# Design review: a minibinder against a Nocardia DUF4254 protein

The target is a DUF4254 domain-containing protein from Nocardia.

Target sequence: MDEFVPPTALQRFRTGHEAGVARQIALPSARELVSALFGRHVAAHPLSRWACQLADLHDPQADPGHVSAAQICDLVHEIDLWIELHVPQHRLGAALHTETLGTVIDHIAATQNRIHAELSGWHGSDCPPLRAAWHRLAELVDSYDDLVHDVVRGVRRLPAPARGG

The starting binder has 77 residues: MDFAKALAAFAAAGDSDAESKVEAARVAKFARSMAKDFFEEHGDHSPHHPHHHSHDTIDFLAMLLPAQLLEILKKRK

Computed backbone of the complex, before any changes:
Amino acid sequence: MDEFVPPTALQRFRTGHEAGVARQIALPSARELVSALFGRHVAAHPLSRWACQLADLHDPQADPGHVSAAQICDLVHEIDLWIELHVPQHRLGAALHTETLGTVIDHIAATQNRIHAELSGWHGSDCPPLRAAWHRLAELVDSYDDLVHDVVRGVRRLPAPARGG
Amino acid sequence: MDFAKALAAFAAAGDSDAESKVEAARVAKFARSMAKDFFEEHGDHSPHHPHHHSHDTIDFLAMLLPAQLLEILKKRK
């Protein structure tokens, strides 16, 4: 039962795969996304970079008078356009997932930002909001990996990007 | 590596004084508590439930937490 999705390394083409073998493009694992969000390594994958930008927009110290909701929607849309362009959506009876991948990644980024904020105020005692956010991140990590696994296999498909924003 | 052993090593490597060692032990205890709560809440104690990636997720996040807490505490100076 060791069917871990190994990290793929078939990125010798900077075109991000032509249509041929590119029917399966490497998507980052949730581990890669989360590690980049926590600053453990430089985000190389575009999705990881967008996740970091989303986390910055969830920062409660964002510019005054700046409503990040529109910018968050724009980034989610960019992610979803990238997915539509680079990730084939097989229609072999695939179940339609309720959220776009950009929205799922936004949930991860927001939860990481919440964890960072709670950690910044933590000082050695139990912190139920931190505990809740950490558990939510774990749920999101598992859900993301399952979703990506199913999408790559054609078992699930993602909703189309929202048009026009 | 067993995350419980990693947390114990983190607590034992507490800095120069007794207060720093107490703080490191609290960080390790808290991180362990969060990992255990996640396993009890989302993991399945029966053998027919969540697949191996749920355990990998618990391990991954449990190893991240002490590092993140230490980073935050260092920034406070």

The site is mostly helical and draws on target residues from R31 to R40 and from I115 to D142, including a loop from W122 to C127. All structures and effects of sequence changes are computed, not measured. Each candidate is made from, and compared with, the parent sequence, meaning the best design so far.

## 1. D37N and R76Y

The binder bearing D37N and R76Y is predicted to underperform the parent sequence. In the parent, binder D37 forms a salt bridge with target R131, and binder R76 hydrogen-bonds to the target backbone at L119, S120 and W122. Both swaps remove a charge, but the candidate cannot be placed reliably, so its contacts are unknown.

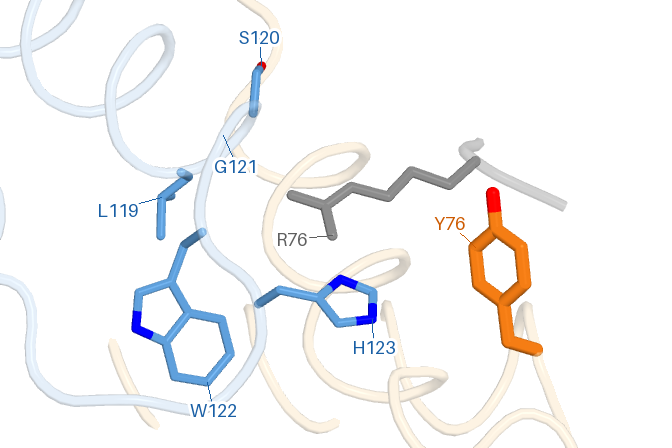
R76Y, overlaid on the parent's pose, with the old side chain gray, the new one orange and target L119 to H123 blue. Only one of the repeated predictions is pictured each time, with dashes for its possible hydrogen bonds; a bond that most other predictions lack is treated as absent in the text.

## 2. R76I

Carrying R76I, the binder is expected to attach less firmly. No dependable pose emerges. An isoleucine side chain cannot donate hydrogen bonds, so losing arginine's links to the target backbone is the likely cost.

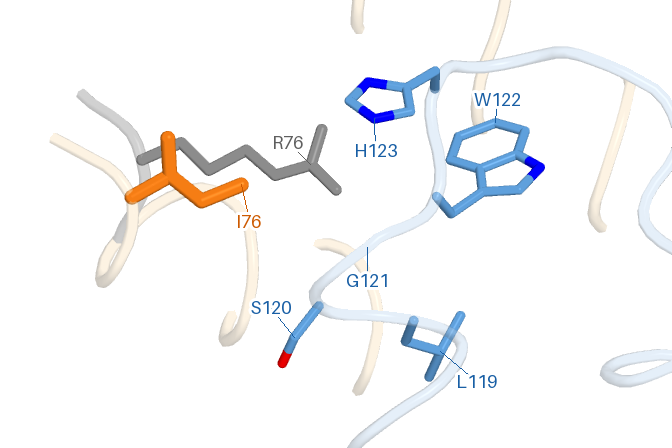
R76I beside target L119, S120 and W122.

## 3. D56Y

The predicted effect of D56Y on binding is neutral. Either binder residue makes a backbone hydrogen bond with target R31, which may be why the side chain matters little. The parent keeps D56.

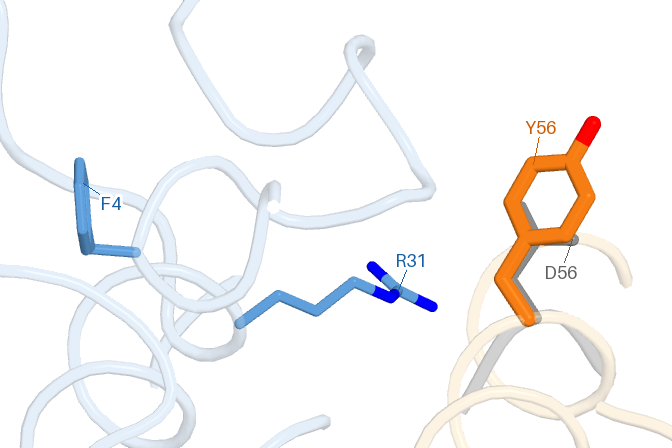
D56Y near target F4 and R31.

## 4. M34V and L65I

With M34V and L65I, the candidate likely ranks far above the parent sequence as a binder. On helix 3, binder L65 touches only target W134, whereas I65 also reaches target F38, I115 and L119. On helix 2, binder V34 gives up methionine's contact with target L130, keeps R131 and W134, and adds a backbone hydrogen bond to H135.

Binder F30, A31 and P66 also come against target W134, suggesting that the beta-branched replacements let both helices settle around its ring. Both swaps carry forward.

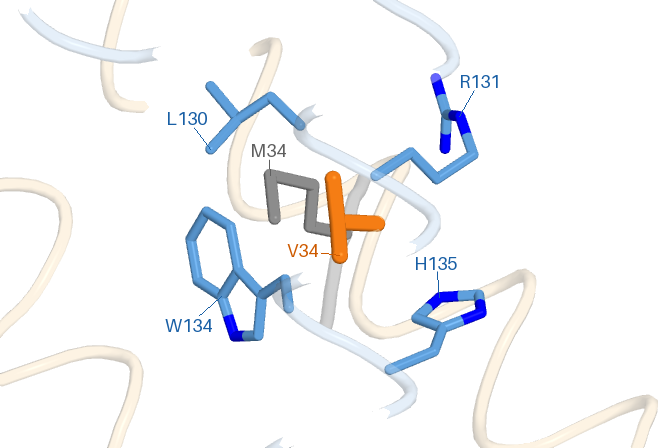
M34V among target L130, R131, W134 and H135.

## 5. A35K

A35K makes predicted binding stronger. Neither residue at this helix 2 position holds a steady contact with the target. Elsewhere, binder R26 gains packing against target G124, while binder D56 and E71 lose their links to target R31 and R40, respectively. These shifts do not explain the gain. K35 joins the parent sequence.

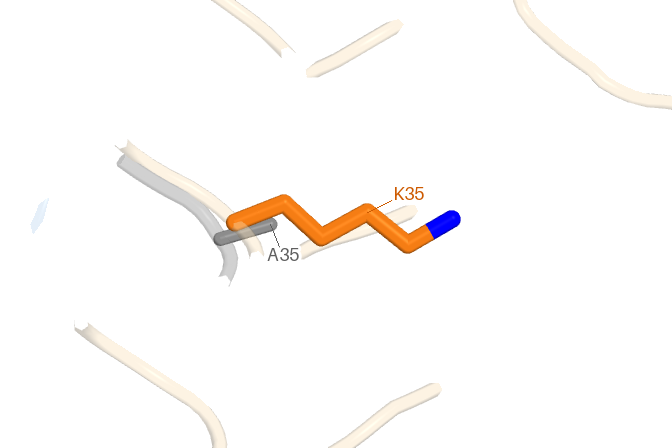
A35K, with no target residue near enough to draw.

## 6. R26Y, Q68E and I72L

The binder bearing R26Y, Q68E and I72L outperforms the parent sequence in the predictions. Binder E68 keeps glutamine's packing against target F38 and L119, adding H116 and a salt bridge to R40. Binder L72 retains target L119 and also reaches H116. Binder Y26 lies against target G124 as arginine does, while binder F3 newly meets target W122, H123 and G124.

Either the charge pair or the broader packing could be responsible. All three swaps carry forward.

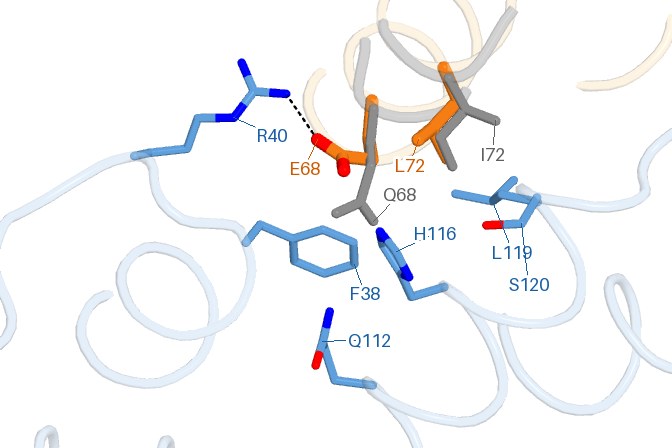
Q68E and I72L with target F38, R40, H116 and L119.

## 7. F38Y, S54R and L64E

Carrying F38Y, S54R and L64E, the binder is predicted to attach far less firmly. Binder Y38 leaves target W134, reaching E139 and hydrogen-bonding to D142. Binder R54 replaces serine's hydrogen bonds to target D142 with a salt bridge, and binder E64 pairs with target R40 but loses target F38. The new polar contacts apparently cannot repay what is lost, though no swap is isolated.

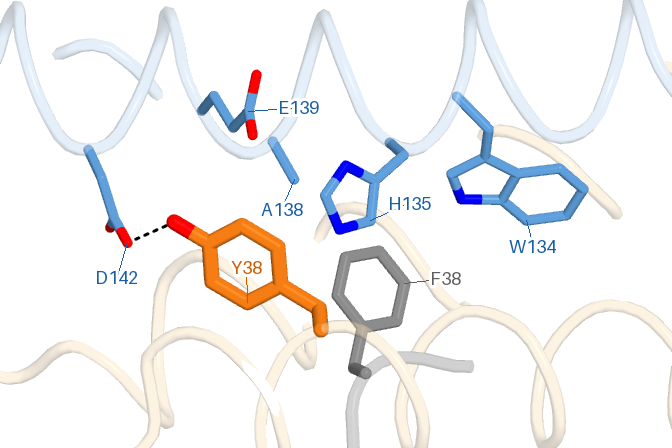
Binder F38Y with target W134, H135, A138, E139 and D142.

## 8. Y26A and L64E

The computed effect of Y26A and L64E on binding is a large reduction. Binder A26 loses target G124 and only grazes W122. Binder E64 keeps leucine's contacts with target F38 and R40, adding hydrogen bonds to S35 and R40 and a salt bridge to R40. Pulling a carboxylate out of water may cost more than these bonds return, but losing the tyrosine could also contribute.

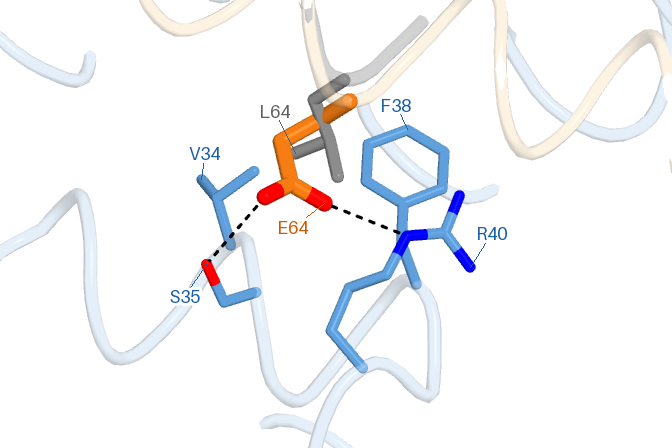
L64E beside target V34, S35, F38 and R40.

## 9. R32D and H53L

With R32D and H53L, the binder likely ranks alongside the parent sequence. Binder position 32 has no lasting target contact in either form. In the binder's loop, L53 keeps histidine's packing against target A138 and E139 and trades a backbone hydrogen bond to D142 for packing, apparently an even exchange. Neither swap is kept.

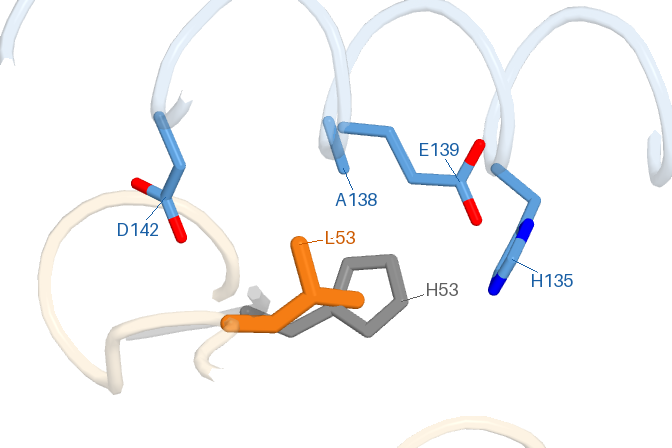
H53L near target H135, A138, E139 and D142.

## 10. Y26L, A62E and P66M

Y26L, A62E and P66M make modelled binding much weaker. Binder L26 only brushes the target loop, and binder F3 loses its contacts there. Target W134 loses its contact with binder position 66 and gains a charged neighbour in binder E62. Disturbing either the loop or the tryptophan's nonpolar surroundings could account for the drop.

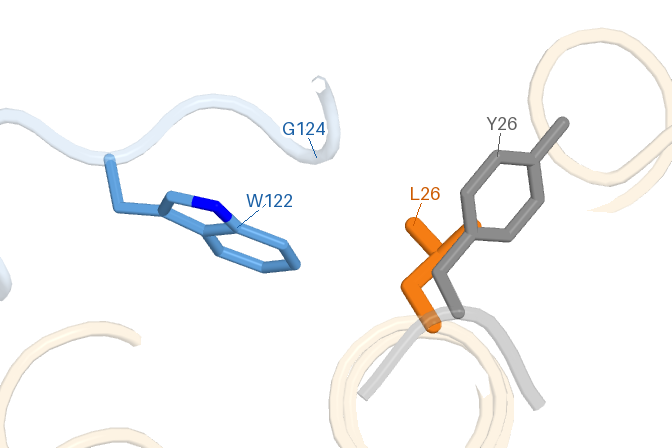
Y26L near target W122 and G124.

## 11. Y26A, I65L and L73I

The binder bearing Y26A, I65L and L73I is predicted to underperform the parent sequence by a wide margin. In the parent, Y26 meets target G124, I65 meets target I115, L119 and W134, and L73 meets target W122. The candidate's placement is too uncertain to say which contacts survive.

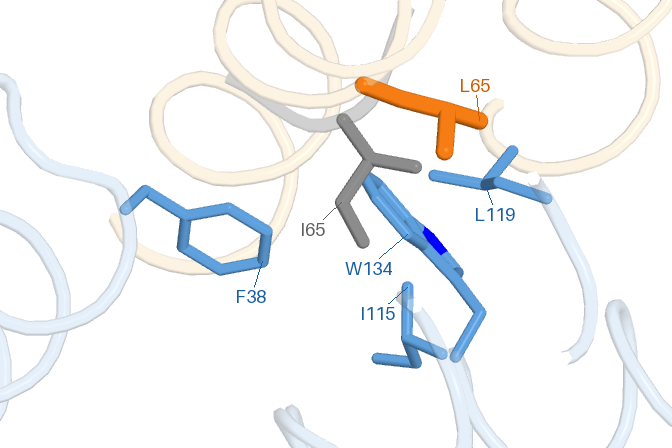
I65L with target F38, I115, L119 and W134.

## 12. I65L

Carrying I65L alone, the binder is expected to hold the target far less firmly. Leucine keeps target W134 but loses I115 and L119. Binder F30 also parts from target W134, and binder D37 from target H135. Leucine and isoleucine are isomers, so the position of the branch appears decisive. This supports a major role for I65 in candidate 4.

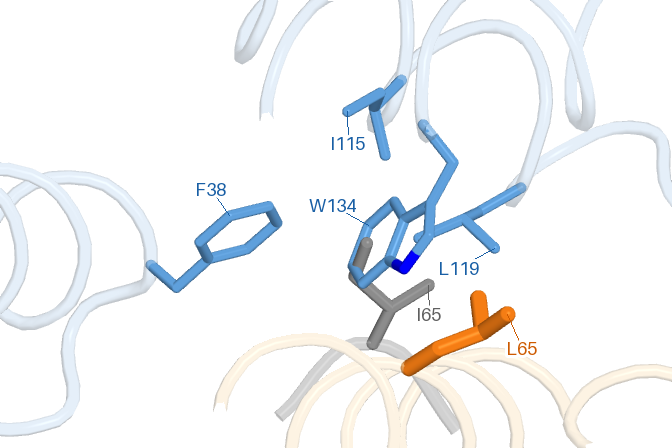
I65L among target F38, I115, L119 and W134.

## 13. L64E

The predicted effect of L64E alone is a large reduction in binding. Binder L64 rests against target F38 and R40, while the glutamate version has no trustworthy pose. Together with candidates 7 and 8, this suggests that nonpolar packing here is worth more than a salt bridge to target R40.

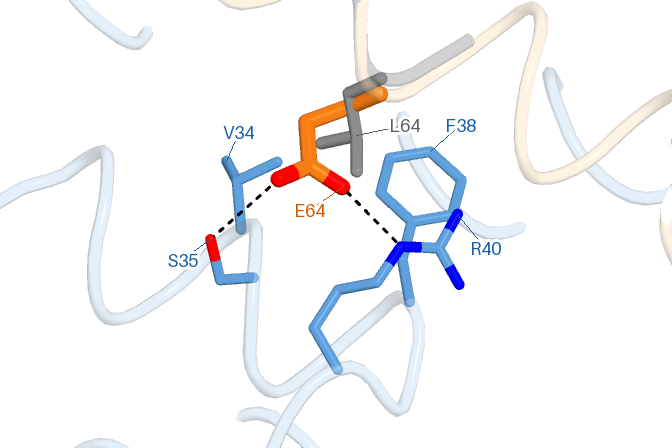
L64E with target V34, S35, F38 and R40.

## 14. D37E, F38Y and L73I

With D37E, F38Y and L73I, the binder likely ranks below the parent sequence. Binder E37 keeps the salt bridge to target R131 but lacks aspartate's hydrogen bond to H135. Binder Y38 again loses target W134, while binder I73 preserves the contact with target W122. The longer side chains on helix 2 may fit less well, although the swaps are not separated.

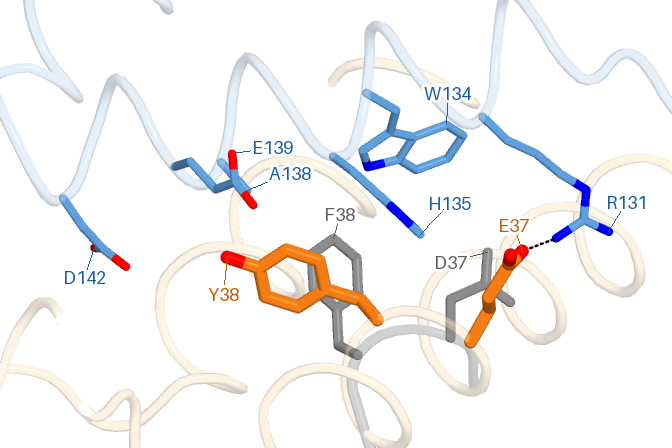
Binder F38Y and D37E with target R131, W134, H135 and A138.

## 15. S54L, A62R and I65L

S54L, A62R and I65L make predicted binding much weaker, with no reliable pose. S54L removes a hydroxyl that bonds to target D142, and A62R introduces a bulky charge near target W134. Since I65L is very costly alone, the other two cannot be judged from this result.

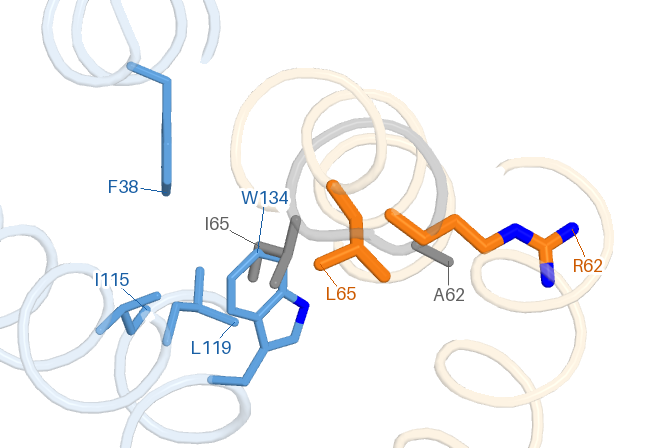
I65L and A62R with target F38, I115, L119 and W134.

## 16. L61Y, A62Y and L64F

The binder bearing L61Y, A62Y and L64F falls far short of the parent sequence in the predictions. In the parent, L61 sits against target W134, L137 and A138, A62 skims target W134, and L64 covers target F38 and R40. Three aromatic rings may overcrowd this face, but the pose is too uncertain to confirm it.

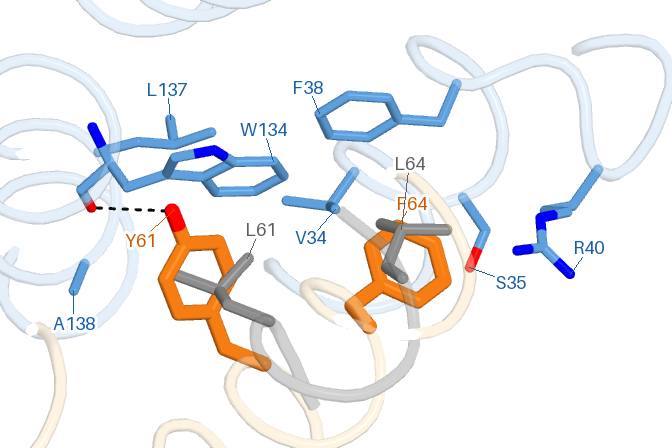
L61Y and L64F with target F38, R40, W134, L137 and A138.

## 17. F3W, E68Q and L69F

Carrying F3W, E68Q and L69F, the binder is predicted to attach less firmly. Binder Q68 loses target H116 and the salt bridge to R40, and binder W3 loses target W122. Binder F69 keeps leucine's partners, target L119 and W122. The result fits a useful role for the charge of binder E68 without isolating it.

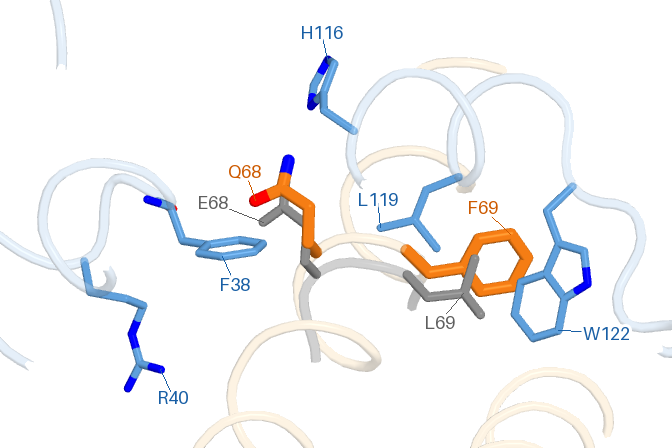
E68Q and L69F with target F38, R40, H116, L119 and W122.

## 18. Y26A

The computed effect of Y26A alone is a reduction in binding. Where tyrosine packs against target G124, alanine hardly reaches the loop, and binder F3 loses target W122, H123 and G124. The tyrosine may therefore help position binder F3, which also loses these contacts in candidate 10.

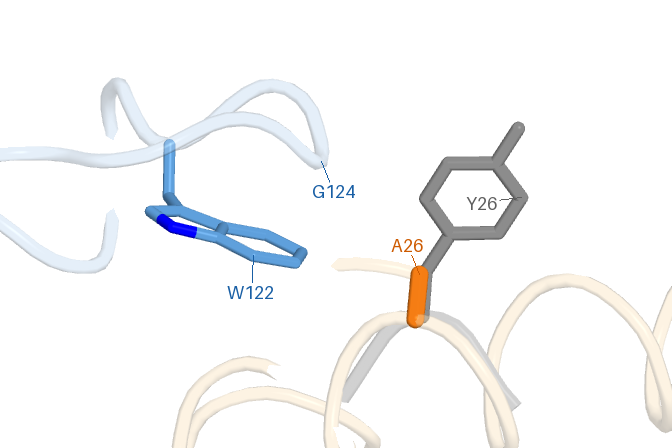
Y26A beside target W122 and G124.

## The resulting design and what the target wants

The best design is candidate 6, which carries R26Y, M34V, A35K, L65I, Q68E and I72L. It is predicted to bind far better than the starting design, and its interface is modelled with confidence.

Final sequence: MDFAKALAAFAAAGDSDAESKVEAAYVAKFARSVKKDFFEEHGDHSPHHPHHHSHDTIDFLAMLIPAELLELLKKRK

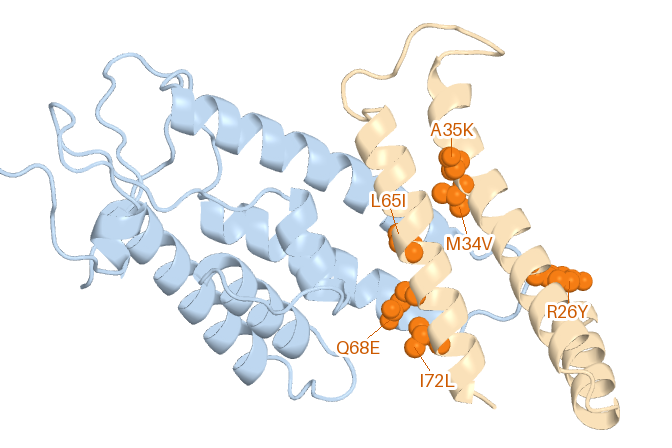
The final complex, with the target pale blue, the binder pale orange and side chains changed from the start as orange spheres.

The predictions favor a closely fitted nonpolar core over target W134, I115, L119 and F38. The clearest preferences are for isoleucine over leucine at binder position 65 and leucine over glutamate at 64. Binder F30, V34, F38, L61 and P66 complete the packing around target W134, though none is tested alone.

At the target loop, the predictions favor an arginine at binder position 76 to bond with the backbone, and a large side chain such as tyrosine at 26. Binder K35 is also favored, for no evident reason. Evidence for the polar rim comes only from combined swaps: binder D37 pairs with target R131, binder E68 with target R40, and binder S54 with target D142. Binder positions 32, 53 and 56 tolerate the swaps tried.

The predictions argue against trading core packing for a salt bridge, trimming binder position 26 to alanine, or loading binder positions 61, 62 and 64 with aromatics together. Within the core, even a swap between isomers can carry a large predicted cost.